Reading a minibinder's interface with a bacterial transposase

A phenylalanine on the face of a helix marks the site studied here, with a tyrosine one turn away and basic residues to either side. The target is a bacterial protein containing an IS116/IS110/IS902 transposase C-terminal domain, and the binder is 64 residues long. Every structure and outcome below comes from computation, and no affinity has been measured.

Target sequence: MTIGTRLTEVENQIAQAIDAHPDGAIVRSLPGMGTTLAAEFLAAAGGLERFPTPGALASAAGLAPVLQQSGKMNYQRRSYAGNRALKRVFYQSSFCALQHDELSRTFYDRKRKEGKRHHQALIALARRRINVLHAMLRTRTEFHRPTTGAAAA

Starting binder: MPPIELYDKIVEMVKEGKSSAEDFTDDELRELARKIKREFPEFFGDWDVEDLVFFIKMILDIDD

The predicted pose of the binder on its target:
Amino acid sequence: MTIGTRLTEVENQIAQAIDAHPDGAIVRSLPGMGTTLAAEFLAAAGGLERFPTPGALASAAGLAPVLQQSGKMNYQRRSYAGNRALKRVFYQSSFCALQHDELSRTFYDRKRKEGKRHHQALIALARRRINVLHAMLRTRTEFHRPTTGAAAA
Amino acid sequence: MPPIELYDKIVEMVKEGKSSAEDFTDDELRELARKIKREFPEFFGDWDVEDLVFFIKMILDIDD
Repeated sequence: MTIGTRLTEVENQIAQAIDAHPDGAIVRSLPGMGTTLAAEFLAAAGGLERFPTPGALASAAGLAPVLQQSGKMNYQRRSYAGNRALKRVFYQSSFCALQHDELSRTFYDRKRKEGKRHHQALIALARRRINVLHAMLRTRTEFHRPTTGAAAA
Repeated sequence: MPPIELYDKIVEMVKEGKSSAEDFTDDELRELARKIKREFPEFFGDWDVEDLVFFIKMILDIDD
């Protein structure tokens, strides 16, 4: 059976496509953004021309501030392609970043201390990351952490 | 456990019980949430059941 070999080849092709895409390095630089999620973003978003503000991107992803207050989550019908893909990108990448990125964890913990429930804090993190990625793409800059002066130590 | 593996394992647990999101009763969602809390207590131990029901519903919405 060669199914495992075909999956590896597809993963390599996705990585090559991301490396060749003009926005690929920018999108992948956001913590929690792996090759697959970056590819989903680029395919779904197409470019910032459809999303002139971060709020437009947040709305398209279904992550606007009044969403999911309790067990009253509604499945949203999309008026354009990619709404579920954008939600997956930001929700899943934010969950991943929370687990291993110190800046994301610090933001999440602050929201928890302010009284946000866990799911509210996760969505707040996702919205912050939408704002950050939108700014990175608008300015054509990769994600940068504050310099700590760390040498090879 | 790498975060992507954790997320994927949770998605597997959610899909194992799934025919569609509309087929879950509230009690089934709460039982699935309790199962997730028991399986991954270091990540979800202080989440209440309703937080996890919200998380499950989000996963189901994304996969639809």

Each trial makes one or more replacements in the binder and is compared with the baseline, the best design so far. The starting binder is the first baseline.

Q: What does I10→S do in the binder's first helix?

A: Predicted affinity falls. I10 only grazes target F95, and the serine variant cannot be placed reliably, so its contacts are unknown. A small polar side chain may give less support to the hydrophobic surface facing F95. The baseline stays.

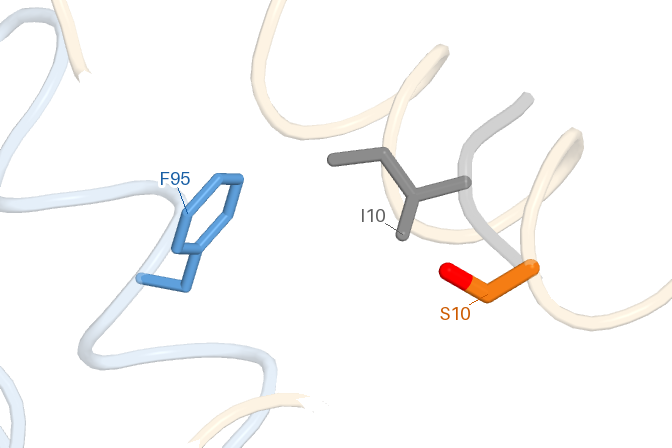
I10→S near target F95, with the variant overlaid on the earlier pose; in close-ups the old side chain is gray, the new one orange and target residues blue. Each close-up shows one of several predicted models, with close polar atoms joined by dashes; the text counts only contacts that most of the models share.

Q: How do K57→Q and I62→V fare together in the third helix?

A: The pair is predicted to weaken binding and is dropped. Binder K57 has no consistent target contact, while I62 rests against target K87, R88 and Y91. Valine may be too short to fill that space, but the new pose is uncertain, and the loss of the lysine's charge could also matter.

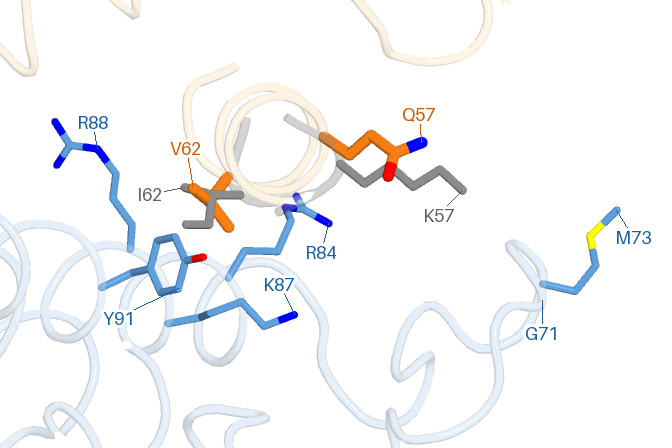
I62→V and K57→Q, with target residues including K87, R88 and Y91.

Q: What follows from A21→W, in a binder loop?

A: Predicted affinity falls sharply, and alanine stays. A21 makes no lasting contact with the target and the variant has no dependable pose, so contacts do not explain the loss. The large indole ring may crowd its surroundings.

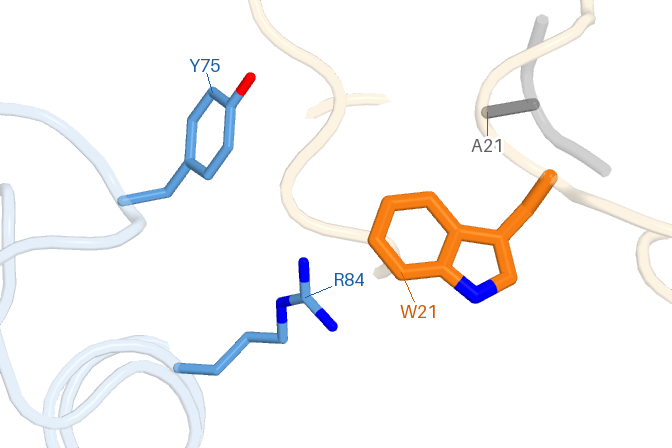
A21→W, with target Y75 and R84.

Q: And A21→I, at the same position?

A: The replacement is predicted to be harmless, with no clear gain, so the baseline stands. Like alanine, isoleucine forms no steady target contact, although elsewhere binder I4 now meets target Q92. The position seems to accept moderate bulk, though not a tryptophan.

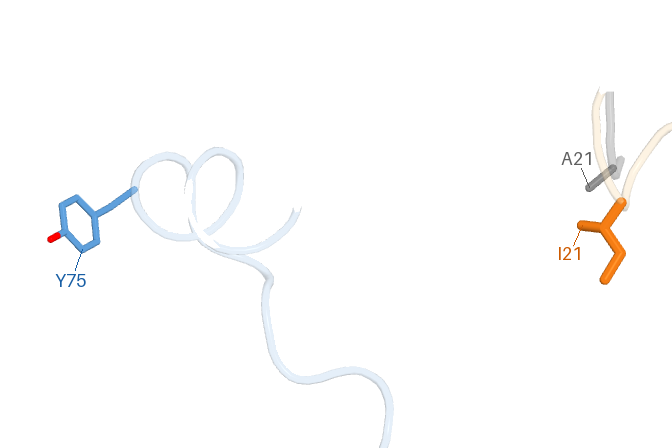
A21→I, with target Y75.

Q: What is the effect of D48→K in a loop with F54→N in the third helix?

A: The predicted effect is negative, and neither is kept. Binder D48 forms a salt bridge with target R117, and F54 lies against target H119. Lysine would put like charges together, and asparagine gives up an aromatic surface. With the variant's placement in doubt, either or both could be responsible.

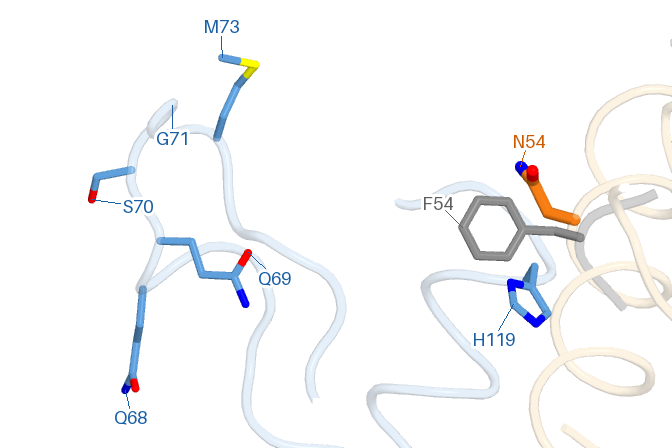
F54→N, with target residues including M73 and H119.

Q: What does D48→Y do on its own?

A: This variant is a poorer predicted binder and is set aside. Its pose is unresolved, but an uncharged tyrosine cannot reproduce the salt bridge to target R117. That suggests the acid matters even when binder F54 is intact.

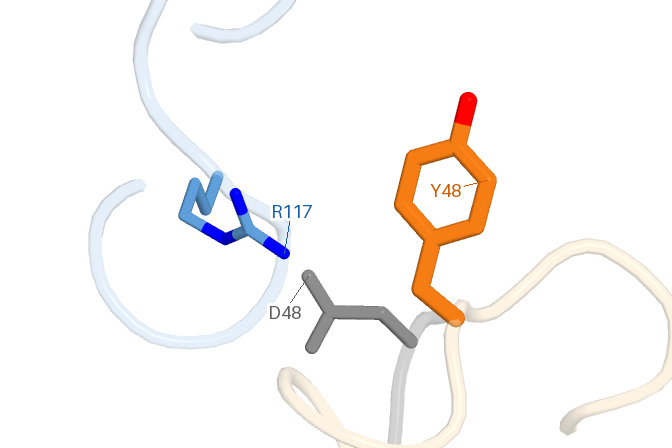
D48→Y, with target R117.

Q: How does the third helix respond to M58→T with I62→F?

A: Predicted affinity falls, so the baseline is unchanged. Binder M58 and I62 both lean on target K87 and Y91, and I62 also reaches R88. Threonine is shorter and more polar than methionine, while phenylalanine is bulkier than isoleucine. Either might spoil the fit, and no trustworthy pose is available to say which.

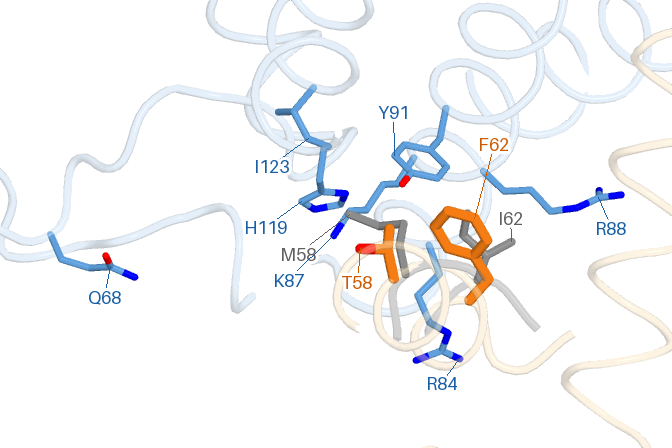
I62→F and M58→T, with target residues including K87, R88 and Y91.

Q: What happens with D51→E, in the third helix?

A: The replacement is predicted to be harmful and is discarded. Binder D51 nestles against target R117 and H118, with a salt bridge to R117 and a hydrogen bond to H119. The variant's pose is uncertain, but glutamate keeps the charge, so its extra methylene probably carries the carboxylate out of register with those partners.

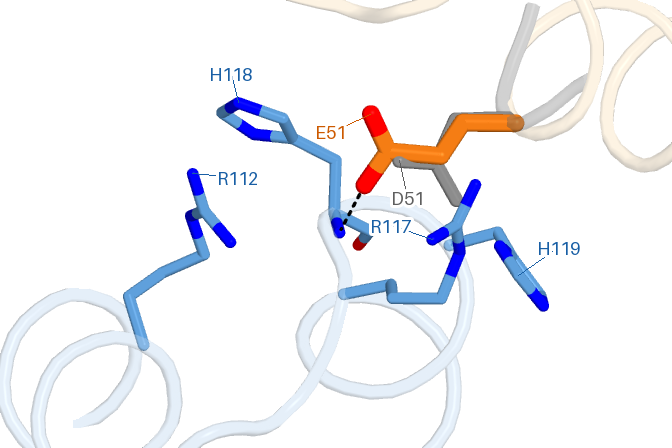
D51→E, with target R112, R117, H118 and H119.

Q: What comes of W47→A, in the loop before the third helix?

A: It is predicted to weaken binding greatly, and tryptophan stays. Binder W47 both lies against target H118 and hydrogen-bonds to it. The alanine variant finds no convincing pose. Removing the ring probably takes away the cover for H118 and may also loosen the binder's loop.

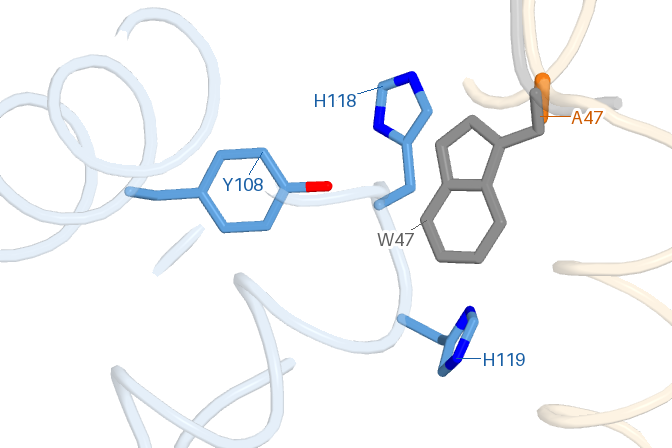
W47→A overlaid on the earlier pose, with target Y108, H118 and H119.

Q: How does the loop replacement F43→Q fare?

A: The predicted effect is negative, so it is not adopted. The ring of binder F43 sits against target Q99. Glutamine could in principle hydrogen-bond there, but the variant's placement is unreliable. A flexible amide may be a poor substitute for a ring that could also help organize the binder.

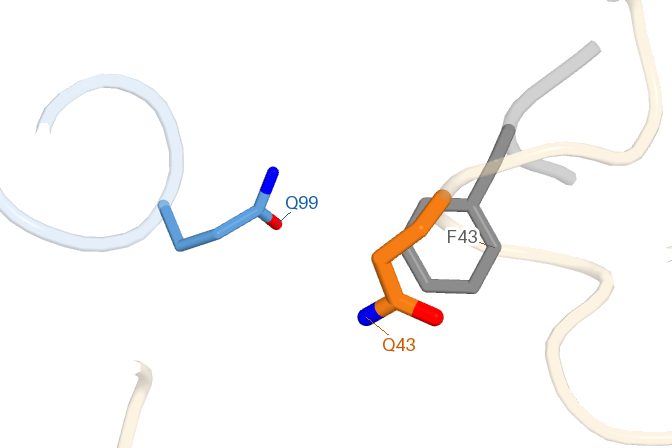
F43→Q, with target Q99.

Q: What does I62→Y do near the end of the binder?

A: Predicted affinity falls steeply, and the baseline holds. The contacts of isoleucine with target K87, R88 and Y91 give way to an uncertain pose. This trial isolates position 62 and suggests that a large ring fits badly there, in keeping with the earlier pair that contained phenylalanine.

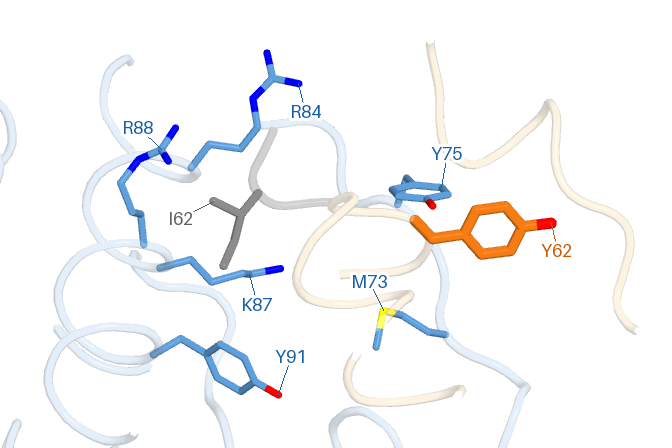
I62→Y overlaid on the earlier pose, with target residues including K87, R88 and Y91.

Q: What results from Y7→F in the first helix with M58→F in the third?

A: The variant is a poorer predicted binder and goes no further. Binder Y7 contacts target Q92 and F95, while M58 contacts K87 and Y91. One replacement removes a hydroxyl, and the other exchanges a flexible chain for a rigid ring. The new pose is doubtful, and the two effects cannot be separated.

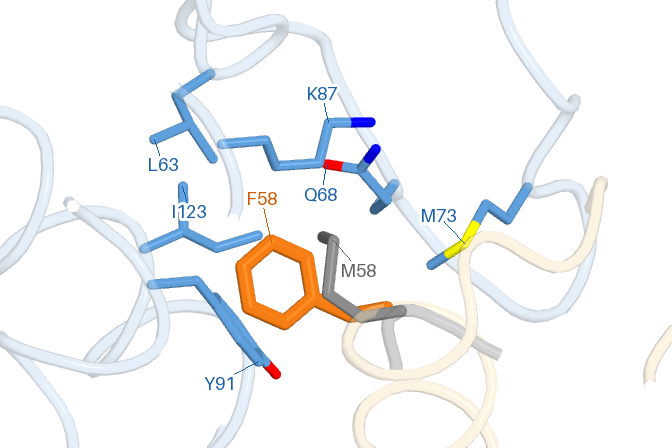
M58→F overlaid on the earlier pose, with target residues including K87, Y91 and I123.

Q: What about D48→A?

A: The predicted effect is strongly negative, and aspartate remains. Alanine cannot form the salt bridge to target R117, and again no pose is secure. Every replacement tried here removes the negative charge, which is the likely common cause, although contacts do not explain why alanine costs more than the others.

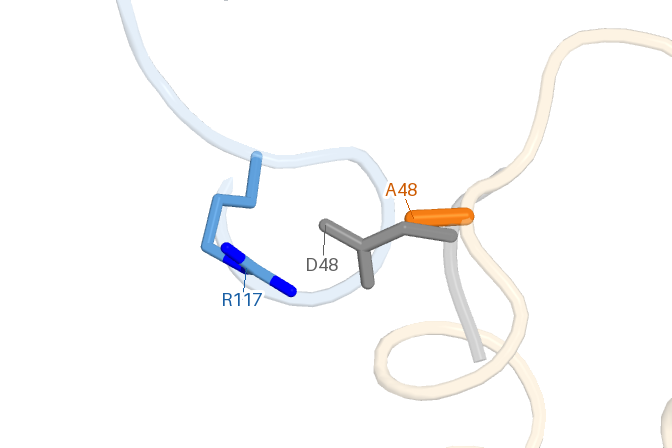
D48→A, with target R117.

Q: What does D61→E do, late in the third helix?

A: Predicted affinity rises, and this variant becomes the baseline. Binder D61 forms a salt bridge with target K87. E61 keeps it and also lies against the lysine, so the extra methylene appears to add useful contact. The same exchange is unfavorable at position 51, which suggests that the best length for an acid depends on how its partners are arranged.

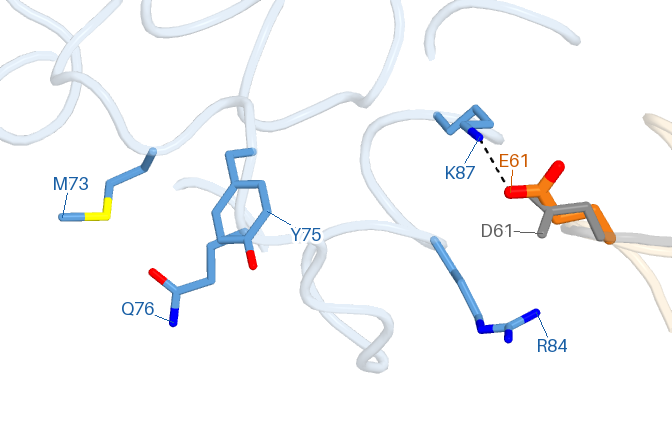
D61→E, with target residues including R84 and K87.

Q: How do P3→A in the first helix and F43→Y in a loop fare together?

A: The result is a far better predicted binder, and both replacements join E61 in the baseline. Binder P3 contacts target C96, Q99 and H100, whereas A3 keeps C96 and Q99 but loses H100. Y43 only brushes Q99, which F43 meets more fully.

These lighter contacts do not account for the gain. Alanine may let the helix settle more comfortably, or tyrosine may help by keeping a ring while adding a hydroxyl. Neither is tried alone, so the credit belongs to the pair.

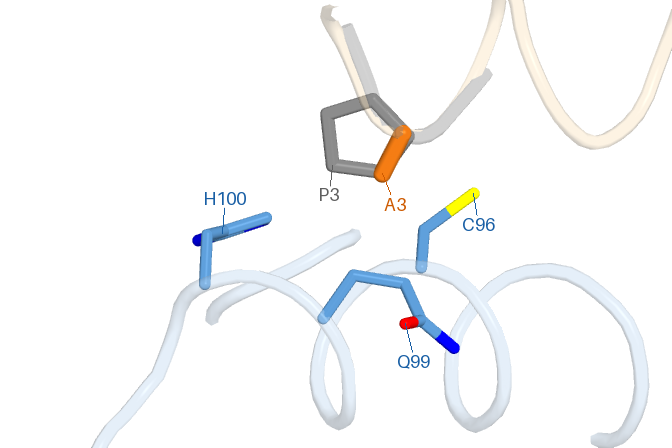
P3→A, with target C96, Q99 and H100.

Q: What follows from A3→I?

A: It is predicted to be very harmful, and A3 stays. Isoleucine retains the contacts with target C96 and Q99 and adds F95 and H100, while binder Y43 again rests on Q99. More contact evidently need not mean a better fit. The branched side chain may wedge the first helix into a less favorable position.

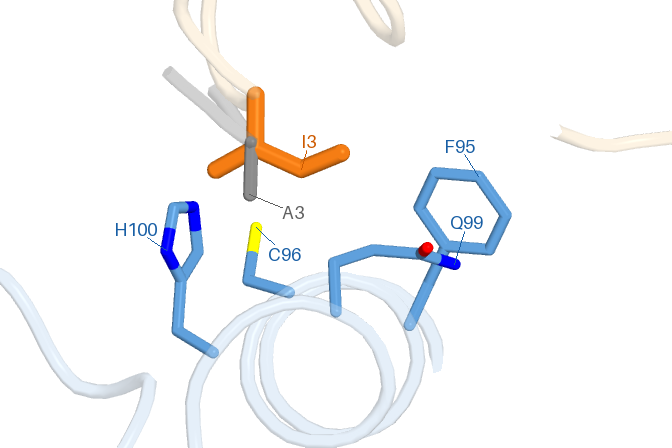
A3→I, with target F95, C96, Q99 and H100.

Q: What is the effect of F54→H with F55→N, in the third helix?

A: Predicted affinity falls a long way, and both phenylalanines are retained. Binder F54 rests on target H119, and F55 fits against the hydrophobic patch of Y91, F95 and L122. The variant cannot be positioned with confidence. Polar side chains probably cover these surfaces poorly, though the share due to each replacement is unknown.

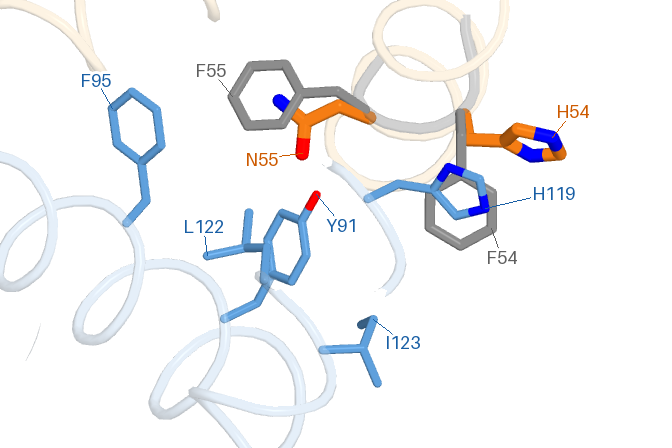
F55→N and F54→H overlaid on the earlier pose, with target residues including Y91, F95, H119 and L122.

Q: What does Y7→W do in the first helix?

A: It is predicted to strengthen binding and enters the baseline. Binder Y7 contacts target Q92 and F95. W7 keeps both, extends to Y91 and gains a hydrogen bond to Q92. Indole probably suits this spot because it combines a broad aromatic face with a hydrogen-bond donor.

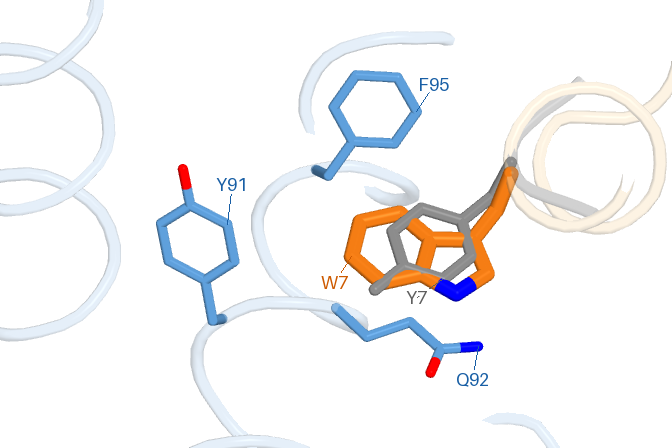
Y7→W, with target Y91, Q92 and F95.

The best design overall carries P3→A, Y7→W, F43→Y and D61→E. It is a far better predicted binder than the start, and its interface is modelled with confidence.

Final binder: MPAIELWDKIVEMVKEGKSSAEDFTDDELRELARKIKREFPEYFGDWDVEDLVFFIKMILEIDD

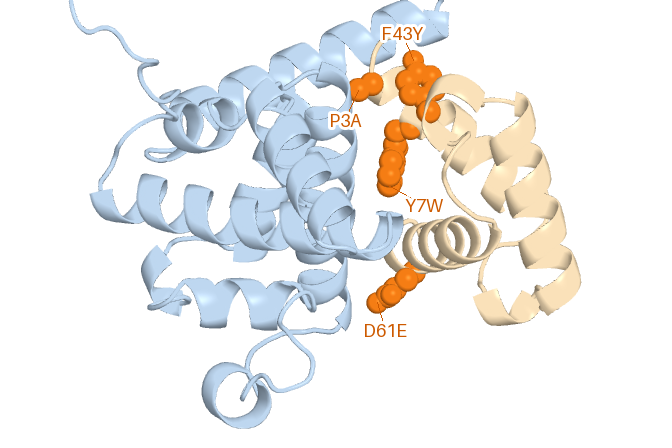
The final complex, with the target pale blue, the binder pale orange and side chains that differ from the start as orange spheres.

At the center of the site, the predictions favor hydrophobic cover for target Y91, F95 and L122. Binder F55 meets this whole patch, L6 and F44 adjoin F95, and W7 spans Y91 and F95 while hydrogen-bonding to Q92. Beside target C96 and Q99, they favor a small alanine at binder position 3, a gain seen together with tyrosine at 43.

Along target R117, H118 and H119, the preferred binder side chains are acidic and aromatic. D48 and the short D51 pair with R117, D46 and W47 engage H118, and D51 and F54 meet H119. At the other basic flank, the longer E61 suits target K87, while binder M58 and I62 lie against K87 and Y91. The binder's backbone at I62 and D64 hydrogen-bonds to target R88 and R84, respectively.

In the binder, the predictions argue against removing the charge at 48, lengthening the acid at 51, stripping the ring from 43 or 47, and putting serine at 10 or polar residues at both 54 and 55. They also disfavor excess bulk, whether isoleucine at 3, tryptophan at 21 or tyrosine at 62.